Scientist: The target is the UPF0102 protein PSPTO_4420 from Pseudomonas syringae pv. tomato. Its sequence is MIPRSTRQQAGREAEAFALQFLQQQGLRLIEQNWLCKRGELDLVMLDGDTVVFVEVRYRRHCGWGGAVESVDFRKQGKLVTAAQLFLQQVSCWADYPCRFDVIAIEGSPGSFDGSTVPLNWIKSAFDS

The starting design is a 91-residue minibinder: SRRAEEEARRKAQAAAARELYFRLEDALPGDQSPEAQEARRALVRVAGSGISDEKFKKVEKVVLDFIKSGKKDKASIKKLIREIEEIGNEQ

Co-folded model of the target and the binder:
Amino acid sequence: MIPRSTRQQAGREAEAFALQFLQQQGLRLIEQNWLCKRGELDLVMLDGDTVVFVEVRYRRHCGWGGAVESVDFRKQGKLVTAAQLFLQQVSCWADYPCRFDVIAIEGSPGSFDGSTVPLNWIKSAFDS
Amino acid sequence: SRRAEEEARRKAQAAAARELYFRLEDALPGDQSPEAQEARRALVRVAGSGISDEKFKKVEKVVLDFIKSGKKDKASIKKLIREIEEIGNEQ
């Protein structure tokens, strides 16, 4: 069984890996781990003229049956609310169109340094 | 109209804030650093919220001076954050 501190480190490593990947794809970081009373945004990125709210999901292995992991309906609502609050508080981005993406990562703790880590980037994963 | 002129001012300031934000990002390439993240967060929170032109110019000067310094250590970044926040808290 993996210790609790190692799981937290794996989650942070997966998020860092996702950020690096997105930056290599040409996206620019606006905000990371933005917390409000209504929810949390993992990554806020700029893709050209679009603000992209990215949810990073990490799994040790694919135990949920699909290659693409959907964000459930309640989580989608929390993300939309958090994104709205972000744009209200950080209004210089408010005039940009936005979308919600998901990055799903599978791997063992400590494997995120390699280019072979399975990563699935689902653009426009859900509507707001 | 006065509303149209005020809106134009706010949009120009927002565009300048976005430009300044990415100049700061380019100067602090360790984007995963908590301090660098907090500095960009503080910049946008203060300069991107529609403040007076006087306050905006103060934030702009502080940030541009930091970028020109080439400093990237945690203490210098924390000082930048504090300076930005102090300007935001001025009456």
């Amino acid at each position: 069984m993996i210790p609790r501190s190692t799981r937290q480190q794996a989650g942070r490593e997966a998020e860092a890996f996702a950020l690096q990947f997105l930056q290599q794809q040409g996206l620019r970081l606006i905000e990371q781990n933005w917390l409000c009373k209504r929810g949390e945004l993992d990554l806020v990125m700029l893709d050209g003229d679009t603000v992209v709210f990215v949810e990073v999901r990490y799994r040790r292995h694919c135990g949920w049956g699909g290659a693409v992991e959907s964000v459930d309906f309640r989580k989608q609502g929390k993300l939309v609310t958090a994104a709205q609050l972000f744009l209200q508080q950080v209004s210089c981005w408010a005039d940009y169109p936005c979308r919600f993406d998901v990055i799903a990562i599978e791997g063992s703790p400590g494997s995120f340094d390699g280019s072979t880590v399975p990563l699935n980037w689902i653009k426009s994963a859900f509507d707001s | 109209s006065r509303r149209a002129e005020e809106e134009a001012r706010r949009k120009a300031q927002a565009a300048a804030a976005r430009e300044l934000y990415f100049r700061l990002e380019d100067a602090l390439p360790g984007d995963q650093s908590p301090e660098a993240q907090e500095a960009r967060r503080a910049l946008v929170r203060v300069a991107g919220s529609g403040i007076s032109d006087e306050k905006f110019k103060k934030v702009e000067k502080v940030v541009l001076d930091f970028i020109k310094s080439g400093k990237k250590d945690k203490a210098s970044i924390k000082k930048l954050i504090r300076e930005i926040e102090e300007i935001g808290n001025e009456q």

Where does it sit on the target?

Colleague: It covers a strand running from target Arg28 to Gln32, the nearby Leu46, and a helix-and-loop patch from Val90 to Tyr96. All the structures and binding outcomes here are computed, and none is measured.

On the binder's first helix, Ala14, Arg18, Tyr21 and Phe22 lie against this surface, while Glu25 and Asp26 form salt bridges with target Arg28. Asp31 in the binder's loop reaches target Gln23, and the second helix contributes Arg41, Val44 and Gly48.

Scientist: Binder Arg41 lies against target Glu31, forms a salt bridge with it, and hydrogen-bonds to the backbone of target Gln32. What does R41H do?

Colleague: Predicted binding is weaker than for the starting design. The variant cannot be placed reliably, so its contacts are unknown. Histidine is shorter and mostly uncharged, so losing the salt bridge may be costly in this sequence context.

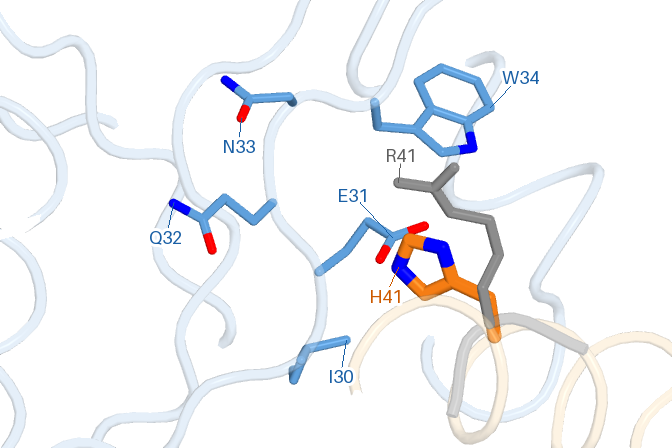
R41H is laid onto the earlier design's pose near target Glu31 and Gln32, with the old side chain gray, the new one orange and target residues blue. Each close-up shows one of several predicted models, with close polar atoms joined by dashes; some don't hold up in repeat predictions, and the text doesn't count them.

Scientist: Binder Arg18 rests against target Cys92, Trp93 and Tyr96, with hydrogen bonds to the Cys92 backbone and to Tyr96. How does R18F fare?

Colleague: It is predicted to be strongly deleterious, and no dependable binding arrangement emerges. Phenylalanine offers a surface for packing, but its ring cannot replace arginine's hydrogen bonds, which probably accounts for part of the loss.

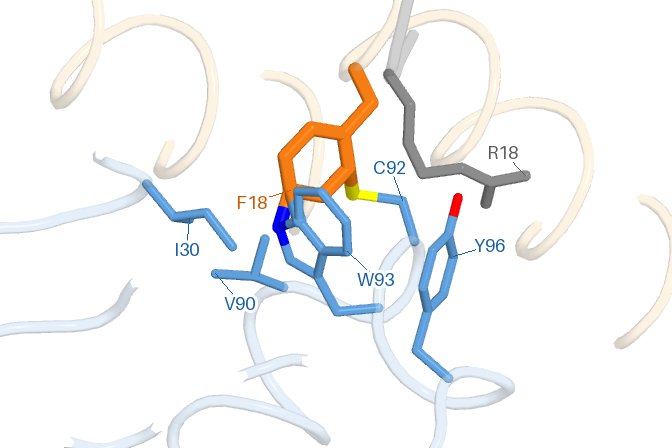
R18F is shown with target Ile30, Val90, Cys92, Trp93 and Tyr96.

Scientist: And R18G, at the same position against that patch?

Colleague: The modelled interaction gets much weaker, again with an uncertain pose. Glycine has no side chain to pack or bond with, and its flexibility may also loosen the binder's first helix.

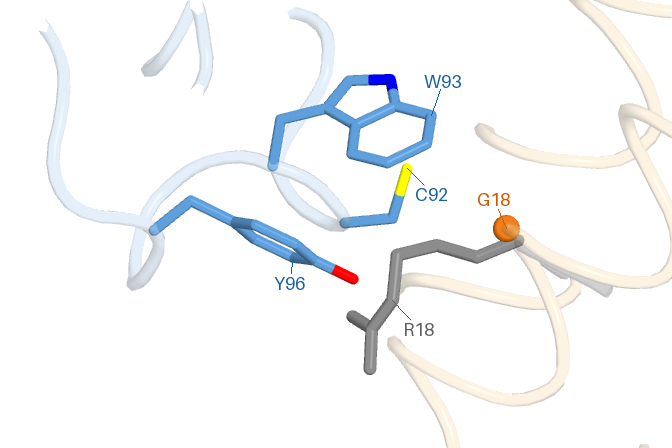
R18G is shown beside target Cys92, Trp93 and Tyr96.

Scientist: What if that arginine becomes valine, R18V?

Colleague: This variant is expected to be a weaker binder, though the drop is smaller than with phenylalanine or glycine. Its placement is also unresolved. Valine presumably lacks the reach and polar tip that arginine uses here.

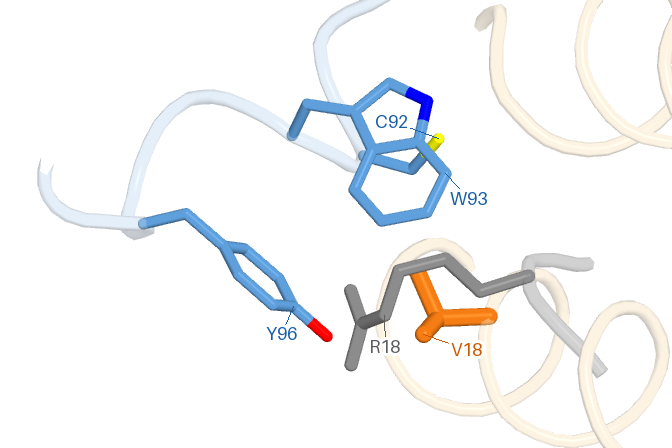
R18V appears next to target Cys92, Trp93 and Tyr96.

Scientist: Binder Tyr21 hydrogen-bonds to the target backbone at Leu29 and Ile30 and leans on target Trp93. What happens with Y21R?

Colleague: It is predicted to destabilize the complex greatly. There is no trustworthy pose to inspect, but a long, charged side chain may be hard to accommodate beside the nonpolar Ile30 and Trp93 of the target.

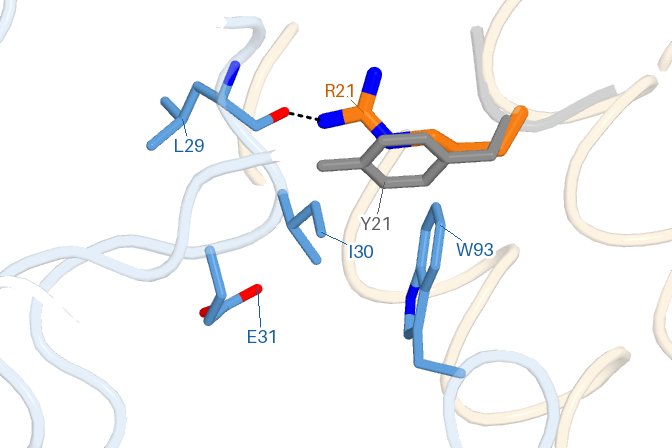
Y21R is shown with target Leu29, Ile30, Glu31 and Trp93.

Scientist: What about Y21H, replacing the same tyrosine beside the strand?

Colleague: Predicted binding is much stronger, and this variant becomes the current lead. His21 hydrogen-bonds to the backbone of target Leu29 and sits against Ile30. Elsewhere, binder Ala17 now meets target Cys92, binder Arg40 meets target Leu29, and binder Glu7 comes near the similarly charged target Asp95. The smaller ring may let both helices settle more closely onto the site.

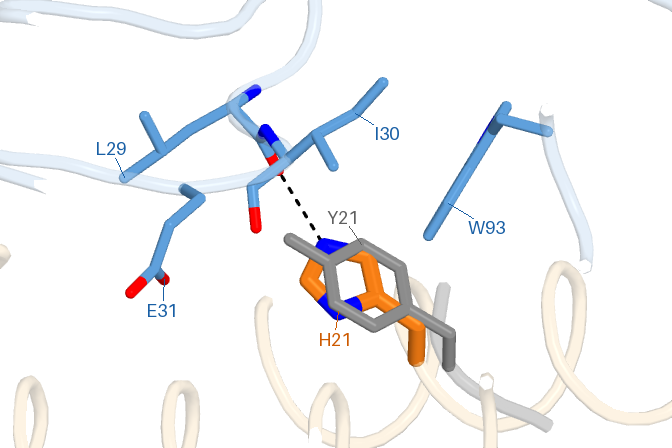
Y21H is shown with target Leu29, Ile30, Glu31 and Trp93.

Scientist: With Y21H carried forward, take A14Y. Binder Ala14 touches target Cys92.

Colleague: The modelled interaction gets weaker. Tyr14 touches target Ser91 as well as Cys92, but binder Ala17 and Arg40 lose their packing, and binder Glu7 moves away from target Asp95. The bulky ring may prop the binder off the surface, gaining local contact at the expense of the wider fit.

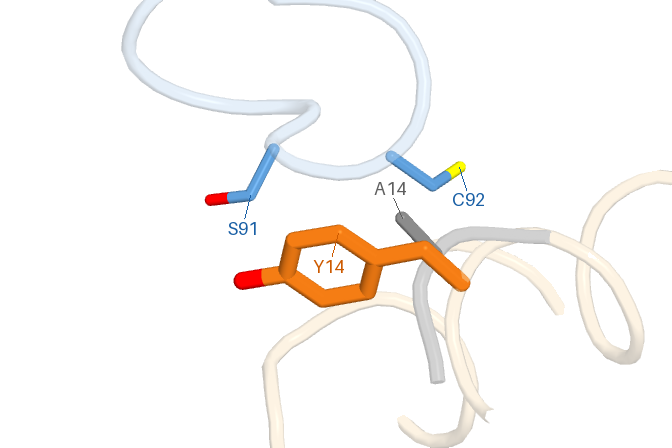
A14Y is drawn beside target Ser91 and Cys92.

Scientist: In the current lead, binder Arg18 still packs and hydrogen-bonds at the patch formed by target Cys92, Trp93 and Tyr96. What does R18N do?

Colleague: It is expected to give a much weaker binder. Asn18 keeps the hydrogen bonds and still lies against Cys92 and Trp93, but no longer packs against Tyr96. Binder Gln37 gains a bond to the target Gln32 backbone, while binder Glu7, Ala17 and Arg40 lose their target neighbours. Hydrogen bonding alone seems insufficient, perhaps because a shorter side chain makes those bonds only by shifting the binder.

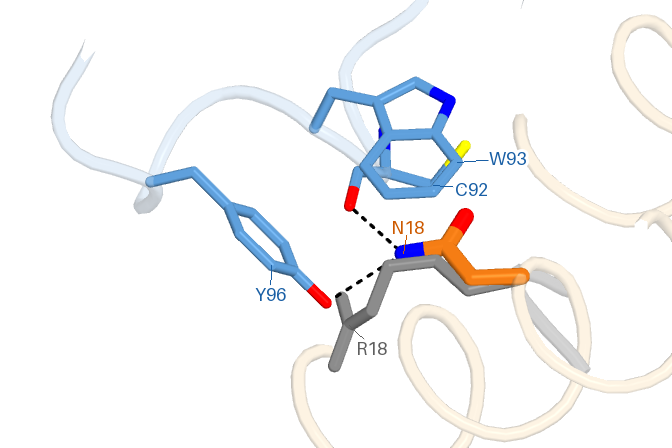
R18N is shown against target Cys92, Trp93 and Tyr96.

Scientist: Next door on the first helix, binder Ala17 rests on target Cys92. How does A17L compare?

Colleague: The substitution is predicted to be deleterious. Leu17 touches the same cysteine, so the contacts do not explain the loss. There may simply be little room for more than a methyl group.

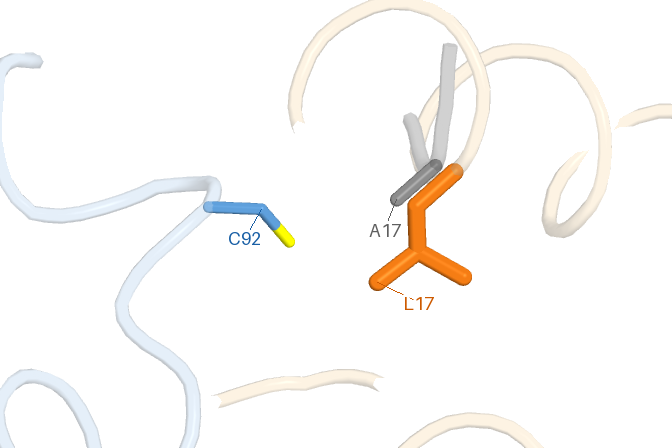
A17L is drawn next to target Cys92.

Scientist: Binder Pro29, in the loop, has no consistent contact with the target. What about P29Y?

Colleague: Predicted binding is weaker. Tyr29 lies against target Gln23, binder Glu25 gains a hydrogen bond to that glutamine, and binder Glu7 leaves target Asp95. Those changes look favorable and do not account for the result. Proline's rigidity may help hold the loop in shape.

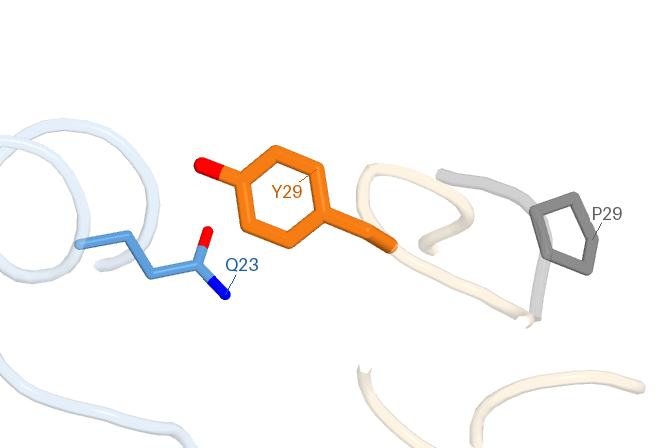
P29Y is shown near target Gln23, with the old binder laid onto the new pose.

Scientist: Back at binder Arg18, against target Cys92, Trp93 and Tyr96, what does R18K give?

Colleague: It is predicted to destabilize the complex severely, leaving the binder's position uncertain. Lysine keeps the positive charge, so charge alone appears inadequate. The patch probably suits arginine's flat guanidinium group, which can lie against aromatic rings while donating hydrogen bonds.

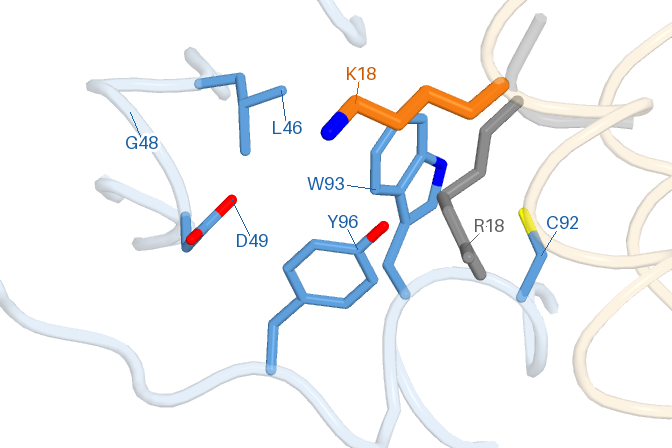
R18K is shown with target Leu46, Asp49, Cys92, Trp93 and Tyr96.

Scientist: The binder's own Gln32, in the loop, only grazes target Ala16. What is the effect of Q32D?

Colleague: The modelled interaction gets much weaker. Asp32 finds no lasting partner, and binder Arg40 comes off target Leu29. So little direct contact hardly explains so large an effect, although the added negative charge might alter the loop and the placement of the second helix.

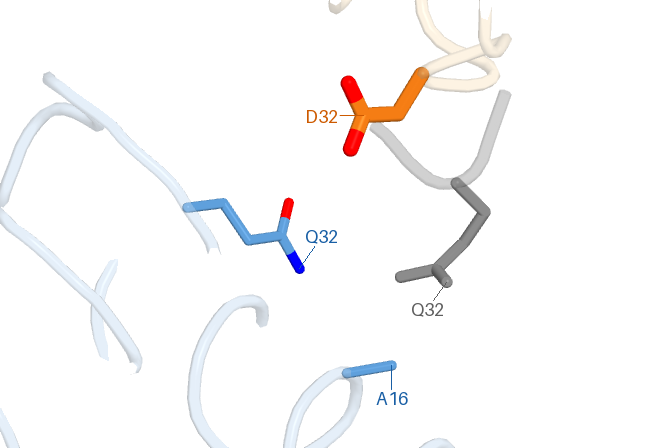
Binder Q32D is drawn with target Ala16 and Gln32.

Scientist: Binder Glu7, on the first helix, sits near target Asp95, and both are negative. How does E7D do?

Colleague: It is expected to be a weaker binder. Asp7 has no persistent target contact, so the like charges separate without any overall gain. One possible cost is that aspartate supports a helix less well than glutamate.

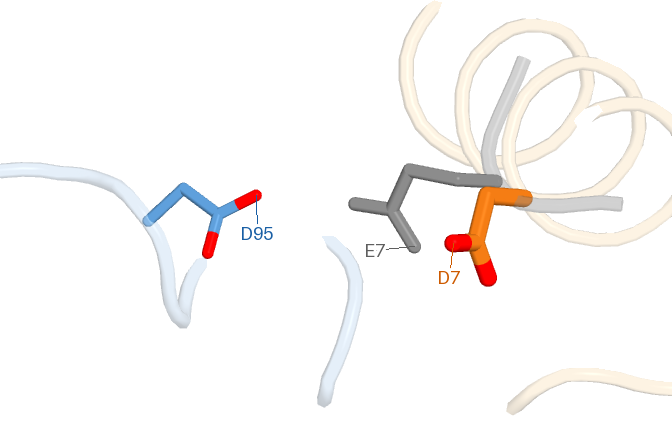
E7D is shown near target Asp95.

Scientist: What does R18V do with His21 present? It again replaces the arginine that bonds to target Cys92 and Tyr96.

Colleague: It is predicted to be deleterious here too. Val18 touches target Cys92 and Trp93 but loses the hydrogen bonds and the Tyr96 contact, which likely matters. Binder Ala17 and Arg40 lose their packing, binder Gln37 bonds to the target Gln32 backbone, and binder Gly48 changes how it bonds to target Ser91. The contacts leave unclear why valine costs less than asparagine or lysine.

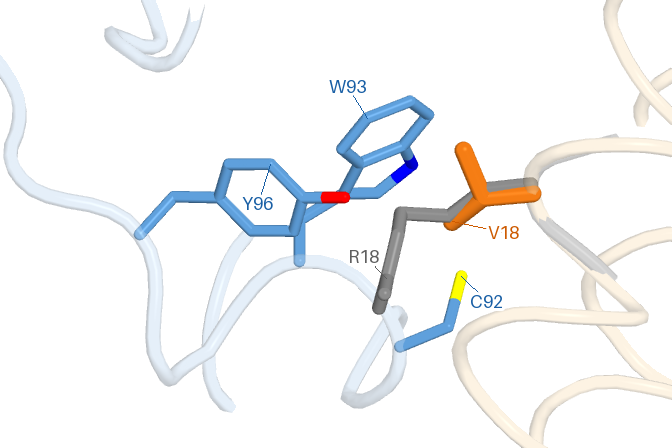
R18V is drawn with target Cys92, Trp93 and Tyr96.

Scientist: In the current lead, Asp31 of the binder's loop rests against target Leu19. What about D31E?

Colleague: Predicted binding is weaker. Glu31 keeps no stable contact, binder Ala17 and Arg40 lose their packing, and binder Gly48 loses its bond to the target Ser91 backbone. Binder Gln37 does gain a bond to the target Gln32 backbone. With the charge unchanged, the extra length probably disturbs how the loop sits.

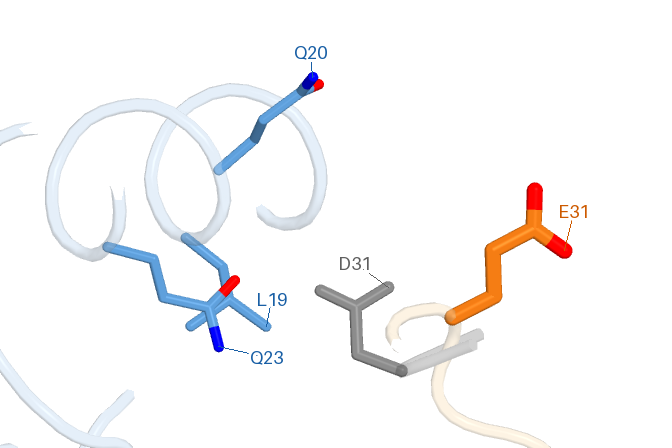
D31E is shown with target Leu19, Gln20 and Gln23.

Scientist: And Q32H, at the binder glutamine that brushes target Ala16?

Colleague: It is predicted to be neutral, so the current lead stays. His32 has no regular target partner. Binder Phe22 gains packing with target Ile30, and binder Gln37 bonds to the target Gln32 backbone. Meanwhile binder Ala17 and Arg40 lose their packing, and binder Gly48 bonds differently to target Ser91. These shifts may cancel out, and the loop seems to tolerate a mostly uncharged residue here better than aspartate.

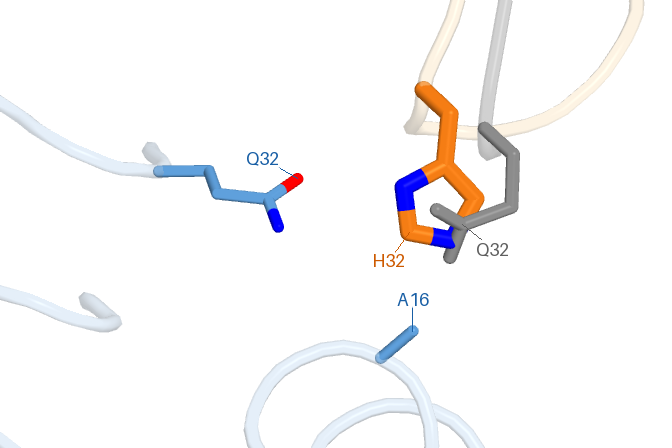
Binder Q32H is drawn with target Ala16 and Gln32.

Scientist: What does R41H do with His21 present? Binder Arg41 still has its packing and salt bridge with target Glu31 and its bond to the target Gln32 backbone.

Colleague: It is predicted to stabilize the complex, and the variant with both Y21H and R41H becomes the current lead. His41 hydrogen-bonds to target Glu31 in place of arginine's contacts. The same substitution is predicted to be deleterious alongside Tyr21, so its effect depends on binder position 21. The contacts do not show why, but His21 may seat the binder where a shorter side chain meets Glu31 comfortably.

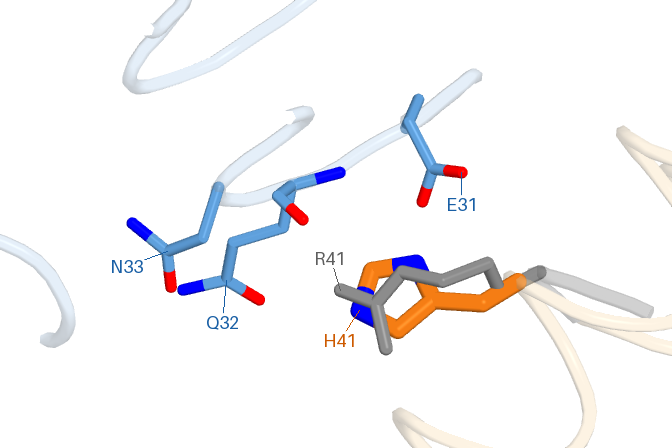
R41H is shown beside target Glu31, Gln32 and Asn33.

Scientist: In this lead, binder His21 bonds to the backbone of target Leu29 and Ile30 and lies against Ile30. How does H21W fare?

Colleague: The modelled interaction gets far weaker. Trp21 packs against target Ile30 and Trp93, but the backbone bonds disappear and binder Arg40 leaves target Leu29. As with tyrosine and arginine, a large side chain here probably prevents a close fit.

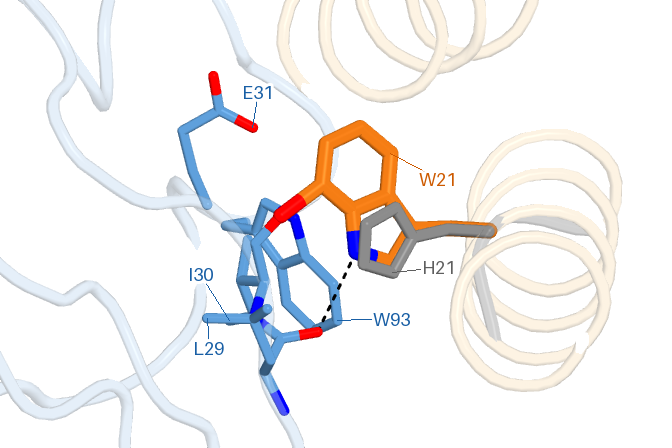
H21W is drawn with target Leu29, Ile30, Glu31 and Trp93.

Scientist: And H21I, replacing that same histidine on the target strand?

Colleague: Predicted binding is about unchanged, and the current lead keeps His21. Ile21 only skims target Ile30, Cys92 and Trp93, while the backbone of binder Phe22 gains a hydrogen bond to target Arg28. Isoleucine's side chain cannot hydrogen-bond, which suggests that modest size matters more here than histidine's particular bonds.

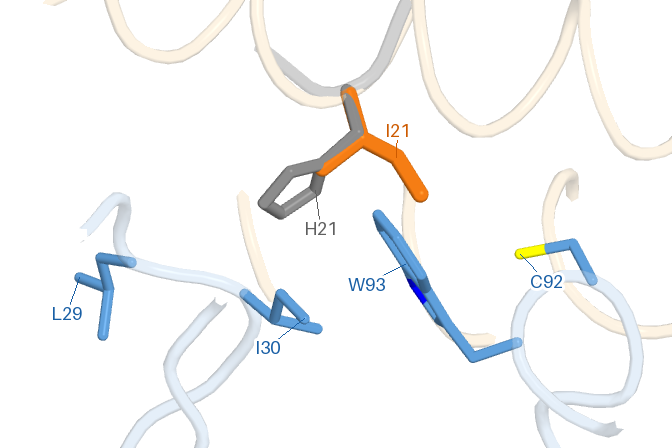
H21I is drawn with target Leu29, Ile30, Cys92 and Trp93.

Scientist: Which design comes out best overall?

Colleague: The one carrying Y21H and R41H, which is expected to be a much stronger binder than the starting design and has a confidently predicted interface. Its sequence is SRRAEEEARRKAQAAAARELHFRLEDALPGDQSPEAQEARHALVRVAGSGISDEKFKKVEKVVLDFIKSGKKDKASIKKLIREIEEIGNEQ

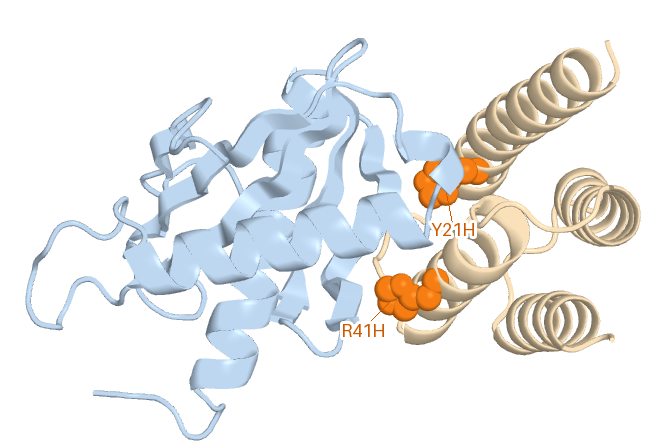
The whole final complex shows the target in pale blue, the binder in pale orange, and the side chains changed by Y21H and R41H as orange spheres.

Scientist: So what does this target want from a binder?

Colleague: The predictions favor arginine at binder position 18, combining reach, packing and hydrogen bonding at target Cys92, Trp93 and Tyr96. At binder position 21 they favor a moderately sized residue, histidine or isoleucine, beside the target strand. With His21 in place, they prefer histidine at binder position 41, facing target Glu31. Alanine suits binder positions 14 and 17, against target Cys92.

The modelled interface also rests on binder Phe22 against target Arg28, Leu46 and Trp93, binder Asp26 paired with target Arg28, binder Arg40 on target Leu29, binder Val44 on target Val90, and backbone bonds from binder Gly48 to target Ser91 and Cys92. No variant tests those positions.

On the binder, the predictions argue against replacing Arg18, even with lysine, against large side chains at 14, 17 or 21, and against shortening Glu7 to aspartate. In the loop they favor keeping Pro29 and Asp31 and avoiding aspartate at 32, even though those positions make little direct contact with the target.